# Design review: a minibinder for a RelE/ParE family toxin

The target was a type II toxin-antitoxin system RelE/ParE family toxin.

Target sequence: MTPHEVYEVLYTESAARDRDRLDPTRRASFEKAIDILAHDPYTALSRPIGAGDQDREIRLTSQIVAEYMVSRGRLLLVVLRVFDDADILLPEG

Starting binder sequence: PSEEELYRVIDELLRELERLERNPKVARRARELRRFVERIGKALKESNVKSGPGREDKSPEEQLEAFLEAIQDMLREARRMLERLKREAQ

Folding the sequences together gives this model.
């Protein structure tokens, strides 16, 4: 058993764009939170969003939600989307 | 694994899942699994667009290879779930 496994983080093109759109303060918070997630991708703070447990969603900060997939066999965490609540909470008709 | 081979596996899984969705015993679970496979396919399509510029400072070729291996791992899991559904449908 290796309880200290650290997952490598990769970003899809969409996720990288989402991350790059964050203002510098939120981006710094996001990057700290993602590093923490990489140490425990199955944290109780996240939830599965599909069949099985590999496709997951987590609120990383009070403002940022991420969707990601986990490969335990490869120790990879693949970020698919990064959502900023400011973009989500805007009034849309 | 090559991207082309992964797309072929995805297509095969989706075809088999469409058949299972017609079986009332497993229809709901087959639909949920199809959505999972579809999300895997969407992720794979975005890596094709990204294959030139990575945002991480490591080797882009190593990043792509690791990503494709993760996709392959997820598709193996989806295959295992599919085989279980087939047994339950009988």
């Amino acid at each position: 058993m290796t309880p200290h496994e650290v997952y490598e983080v990769l970003y899809t093109e969409s996720a990288a764009r989402d991350r790059d759109r964050l203002d510098p303060t939120r981006r710094a918070s996001f990057e700290k939170a993602i590093d923490i997630l990489a140490h425990d991708p199955y944290t109780a703070l996240s939830r599965p969003i599909g069949a099985g447990d590999q496709d997951r969603e987590i609120r990383l900060t009070s403002q940022i939600v991420a969707e990601y997939m986990v490969s335990r066999g490869r120790l990879l965490l693949v970020v698919l989307r990064v959502f900023d609540d400011a973009d989500i909470l805007l009034p849309e008709g | 694994p090559s991207e082309e081979e992964l797309y072929r596996v995805i297509d095969e899984l989706l075809r088999e899942l469409e058949r299972l969705e017609r079986n009332p015993k497993v229809a709901r679970r087959a639909r949920e699994l199809r959505r999972f496979v579809e999300r895997i396919g969407k992720a794979l399509k975005e890596s094709n667009v990204k294959s030139g510029p990575g945002r991480e400072d490591k080797s882009p070729e190593e990043q792509l290879e690791a990503f494709l291996e993760a996709i392959q791992d997820m598709l193996r899991e989806a295959r295992r779930m599919l085989e279980r559904l087939k047994r339950e449908a009988q």

All structures and outcomes here reflect a computational view of the interface, not laboratory measurements.

## The binder's second and third helices

Arg39Leu, in the binder's second helix, was computed to bind far more weakly than the starting design. Arg39 had formed a salt bridge with target Asp55, and the variant could not be placed reliably on the target. Leucine has no charge to offer that carboxylate, which probably explained the loss.

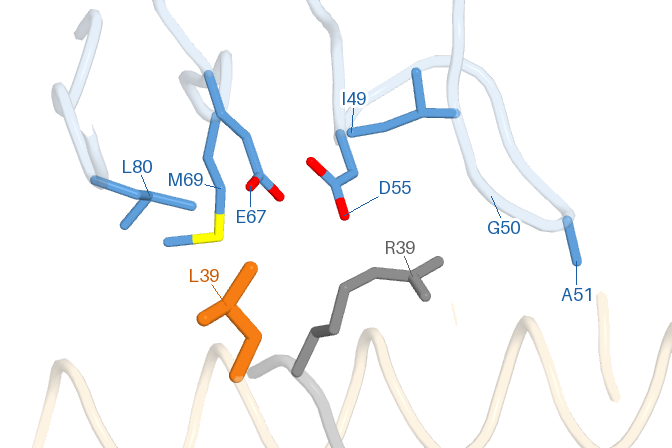
Arg39Leu, with the old side chain gray, the new one orange and target residues, including Asp55, Glu67 and Met69, blue. Throughout, dashed lines are the polar contacts of just the one model drawn; the text counts only contacts that most of the models share.

The Asp73Asn variant, in the third helix, was also predicted to bind far worse. Asp73 had hydrogen-bonded to target Ser71, and no dependable complex emerged with asparagine. The two side chains are nearly the same size, suggesting that the carboxylate itself mattered.

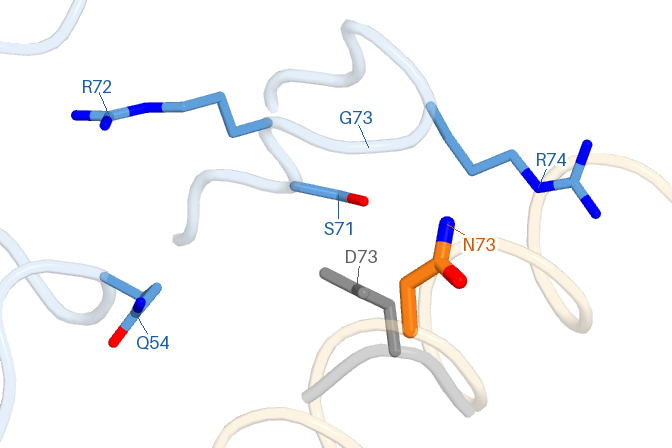
Asp73Asn beside target Ser71, Arg72, Gly73 and Arg74.

Introduced together, Phe36Ile and Ala66Glu severely compromised the predicted affinity. Binder Phe36 had rested against target Asp55 and Met69, while Ala66 only grazed target Leu76. The binding mode became uncertain, and either the lost aromatic surface or a new charge near leucine could have been responsible.

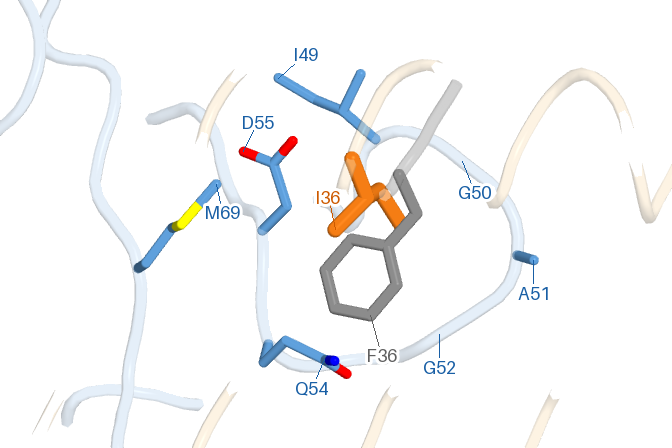
Phe36Ile near target Ala51, Asp55 and Met69.

Placing Asp73Leu in the starting design greatly loosened its modelled grip. Leucine could not reproduce the hydrogen bond to target Ser71, and no convincing bound arrangement was found. The starting sequence remained the working design.

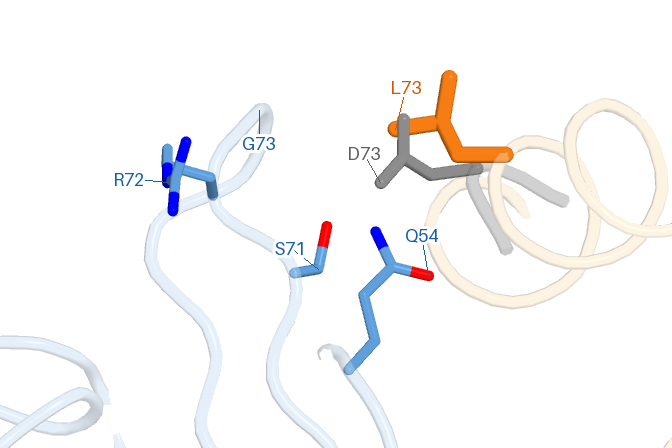
Asp73Leu with target Gln54, Ser71, Arg72 and Gly73.

## The second helix and the loop beyond it

Glu46Asp was computed to bind far more tightly and became the working design. In the binder's loop, Glu46 had hydrogen-bonded to target Thr12 and Ser14. Aspartate kept those bonds and added others to the backbone of target Glu13 and Ser14, lying against both residues. The shorter side chain seemed to seat its carboxylate at the start of the target helix, where exposed backbone amides welcome an acceptor, despite the like charge of Glu13. Binder Pro53 also gained contact with target Glu31.

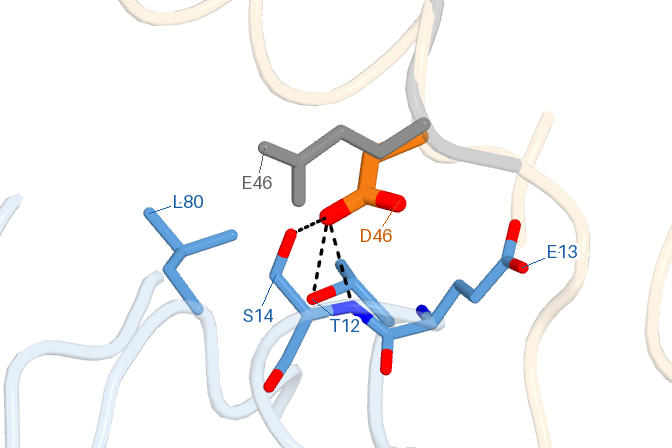
Glu46Asp beside target Thr12, Glu13 and Ser14.

A variant combining Asp46Tyr and Val49Leu was predicted to bind far worse than the working design. Binder Asp46 had held the hydrogen-bond network, and Val49 had touched target Leu10 and Tyr11. No reliable complex remained. A bulky ring seemed a poor replacement for the compact carboxylate, but the two effects were not separated.

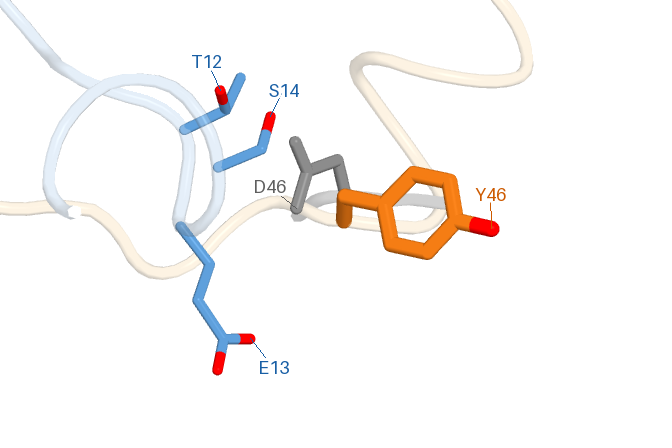
Asp46Tyr with target Thr12, Glu13 and Ser14.

Introducing Arg39Lys lowered the expected affinity. Binder Arg39 by then formed salt bridges with target Asp55 and Glu67, and lysine kept both, so the contacts did not explain the decline. Arginine's broader guanidinium group may have spanned the two acids better.

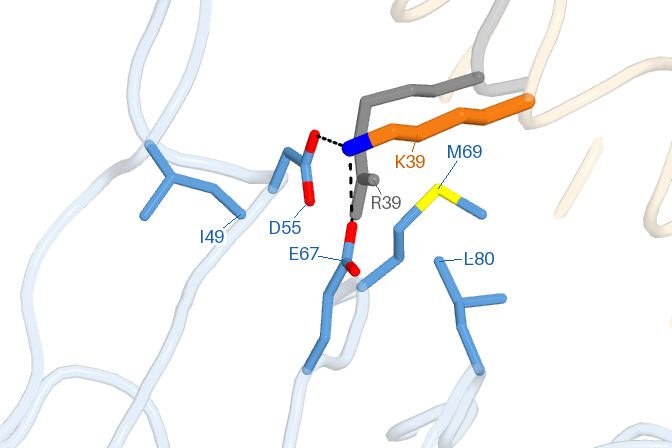
Arg39Lys near target Asp55 and Glu67.

Grafting Phe36Ile alone onto the working design greatly weakened its predicted hold. The binder's ring had lain against target Asp55, and with isoleucine the binder had no well-defined position. This substitution was therefore damaging even without Ala66Glu, perhaps because a shorter, branched side chain could not cover the same surface.

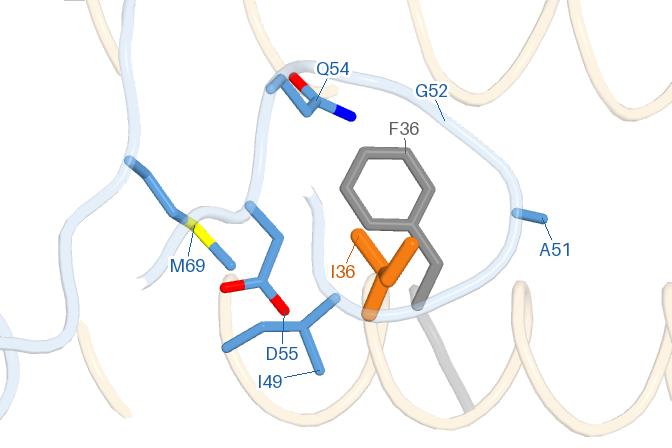
Phe36Ile among target Ile49, Ala51, Asp55 and Met69.

## The short strand and the third helix

Much tighter binding was computed for Ser51Pro, which joined Asp46 in the working design. Both serine and proline only brushed target Val9, Leu10, Tyr11 and Arg19. Nearby, however, binder Pro53 gained a backbone hydrogen bond to target Val9 and settled against Val9 and Ile34, leaving Glu31. Binder Lys58 lost its salt bridge to target Glu8. Proline's restricted backbone plausibly held the short strand in a shape suited to pairing with the target's strand.

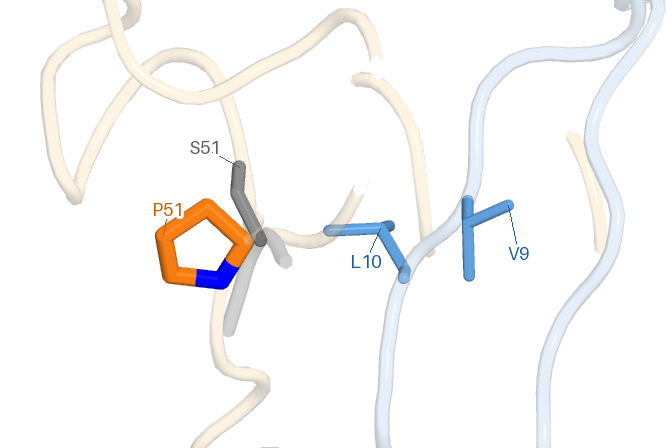
Ser51Pro alongside target Val9 and Leu10.

The Phe67Tyr variant was judged a weaker binder in the prediction. Phe67, in the binder's third helix, had touched target Val78. Tyrosine kept that contact and reached target Leu10, while binder Ala70 met target Arg74. The added contacts did not help, possibly because a hydroxyl was costly to bury against these nonpolar residues.

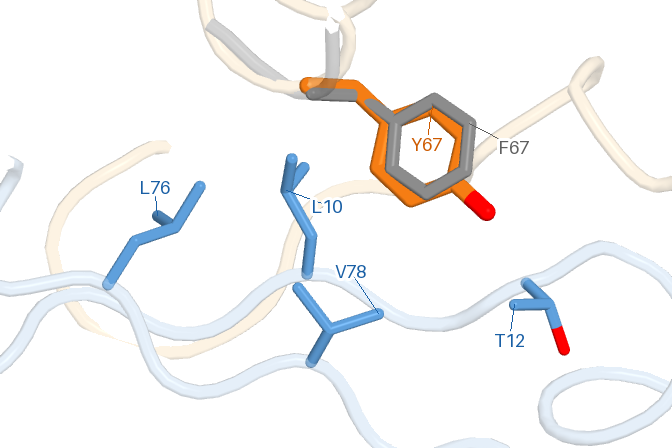
Phe67Tyr near target Leu10, Leu76 and Val78.

With Glu69Asp, the modelled affinity was roughly conserved, and the working design kept Glu69. Either acid lay against target Arg74 and formed a salt bridge with it. The flexible arginine could presumably accommodate the difference in length.

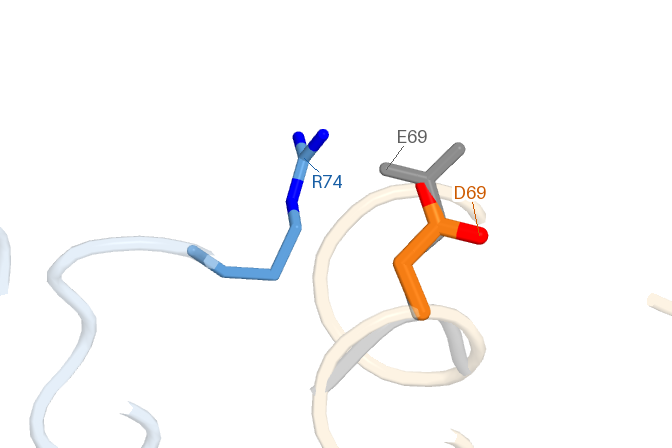
Glu69Asp beside target Arg74.

Putting Pro53Gly into the working design sharply loosened its computed grip. Glycine made no lasting target contact, giving up the backbone bond to Val9 and the packing against Val9 and Ile34. Binder Arg55 lost its salt bridge to target Glu8 and its contact with Leu10, although binder Lys58 picked up Glu8. Binder Asp73 also lost its bond to the backbone of target Gly73. Glycine's flexibility probably unsettled the strand pairing.

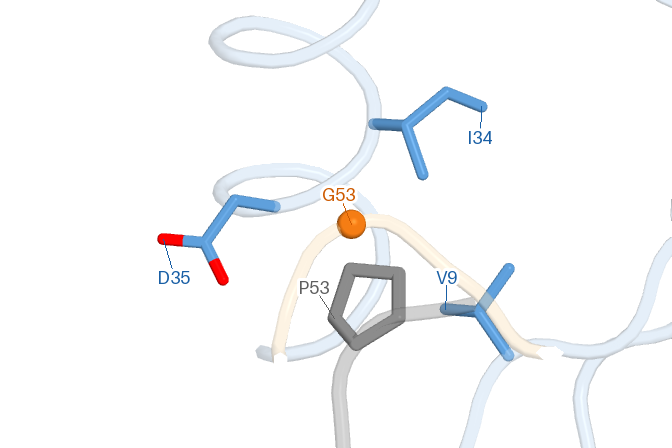
Pro53Gly with target Val9, Ile34 and Asp35.

Far weaker binding was computed for Phe67Arg. Where the binder's phenylalanine had rested on target Val78, arginine yielded no trustworthy complex. Together with the tyrosine result, this suggested a hydrophobic patch that tolerated a hydroxyl poorly and a charge still less.

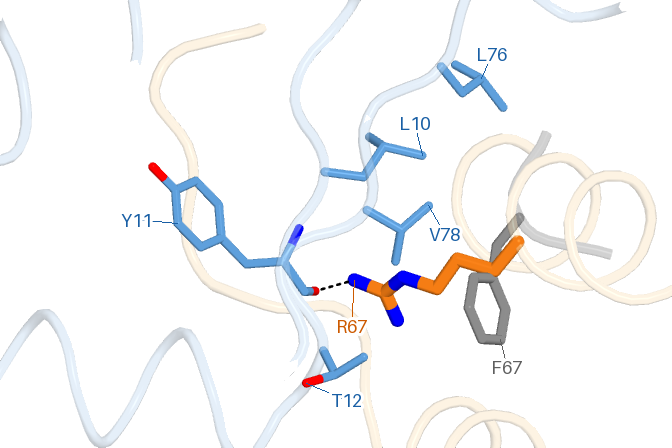
Phe67Arg near target Leu10, Leu76 and Val78.

## The connecting segment and its flanking helices

The variant carrying Arg39Met and Asp46Gln was predicted to bind far worse. It removed both the charge that paired with target Asp55 and Glu67 and the carboxylate that engaged target Thr12 through Ser14. Its placement on the target was unresolved, and neither substitution could be assigned the loss alone.

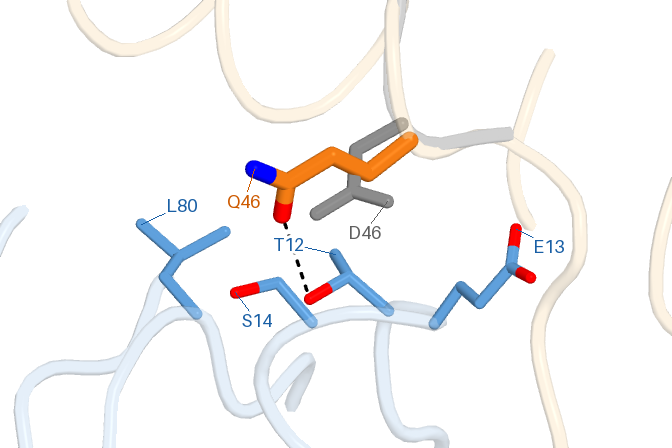
Asp46Gln beside target Thr12, Glu13 and Ser14.

Introduced together, Arg55Met and Met74Ile improved the predicted affinity, and both entered the working design. Binder Met55 kept arginine's packing against target Glu8 and Leu10, while the salt bridge to Glu8 passed to binder Lys58. Binder Ile74 touched target Val70 and Ser71 as well as Met69, methionine's sole partner. Binder Phe36 and Ala70 also gained contacts with target Ala51 and Arg74, respectively. Broader packing may have supplied the gain, but neither substitution was tested alone.

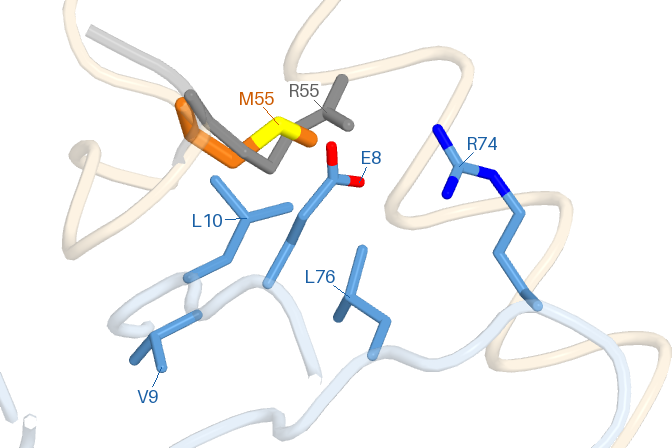
Arg55Met near target Glu8, Val9 and Leu10.

Adding Met55Asp and Asp73Glu greatly weakened the modelled hold. Binder Asp55 hydrogen-bonded to the backbone of target Val9, but lost Leu10 and put a negative charge against Glu8. Binder Glu73 kept the bonds to target Ser71 and Gly73, but lost aspartate's bond to the Arg72 backbone and its packing against Gly73. Binder Pro53 left target Val9 and Ile34 for Glu31, losing its backbone bond. Charge repulsion, an overlong acid or both could have been the cause.

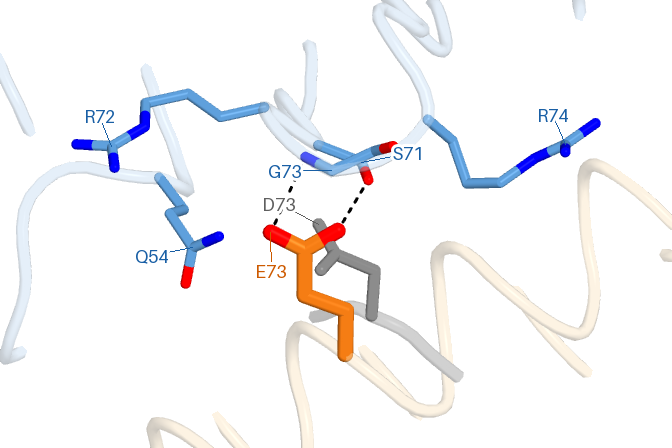
Asp73Glu with target Ser71, Arg72, Gly73 and Arg74.

## The strand beside target Val9

Computed binding was essentially unaltered by Pro53Asn, which was not carried forward. Asparagine kept the backbone hydrogen bond to target Val9 without proline's packing against Val9 and Ile34, and binder Asp73 no longer rested on target Gly73. The backbone pairing thus seemed more important than the side-chain contacts.

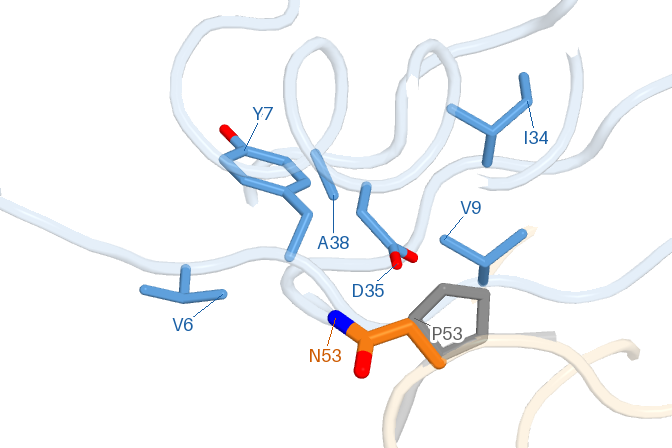
Pro53Asn near target Tyr7, Val9, Ile34 and Asp35.

The Pro53Lys variant was predicted to bind about as well as the working design, which retained proline. Lysine preserved the backbone bond to target Val9 and leaned on Asp35 in place of Val9 and Ile34. Binder Ala70 and Asp73 lost their packing against target Arg74 and Gly73, respectively. Of the replacements tried here, only glycine lost the backbone bond, and only glycine lowered predicted binding.

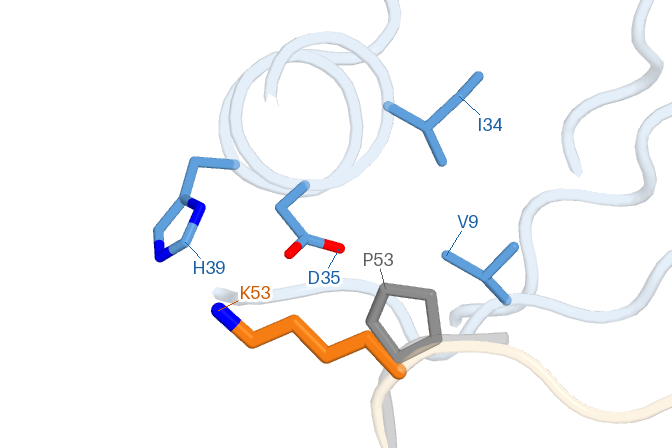
Pro53Lys with target Val9, Ile34, Asp35 and His39.

## The interface as a whole

The best design carried Glu46Asp, Ser51Pro, Arg55Met and Met74Ile. It was predicted to bind far better than the starting design, with a confidently modelled interface.

Final binder sequence: PSEEELYRVIDELLRELERLERNPKVARRARELRRFVERIGKALKDSNVKPGPGMEDKSPEEQLEAFLEAIQDILREARRMLERLKREAQ

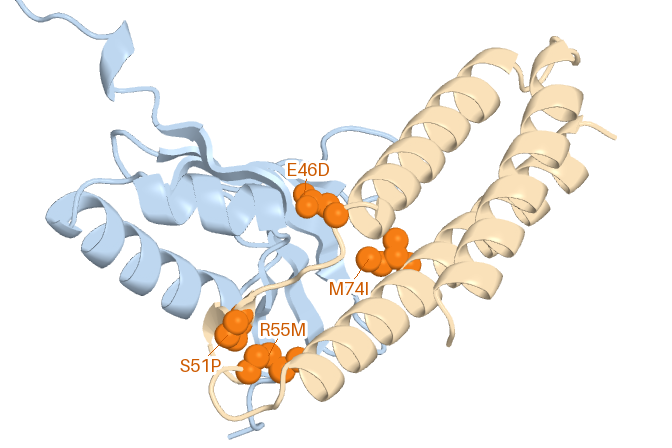
The final complex, with the target pale blue, the binder pale orange and the side chains that differ from the start as orange spheres.

The predictions favored three closely fitted charged residues on the binder: Arg39 against target Asp55 and Glu67, Asp46 at target Thr12 through Ser14, and Asp73 at target Ser71 through Gly73. Charge alone was insufficient, since lysine at 39 and glutamate at 46 both fared worse. Binder position 69 accepted either acid opposite target Arg74.

They also favored phenylalanine at binder positions 36 and 67, methionine at 55 together with isoleucine at 74, and proline at 51 in a strand paired with target Val9 and Tyr11. Binder position 53 tolerated proline, asparagine or lysine. The binder changes they disfavored were neutral replacements for the three charged anchors, isoleucine at 36, polar groups at 67, glycine at 53, and aspartate at 55 combined with glutamate at 73.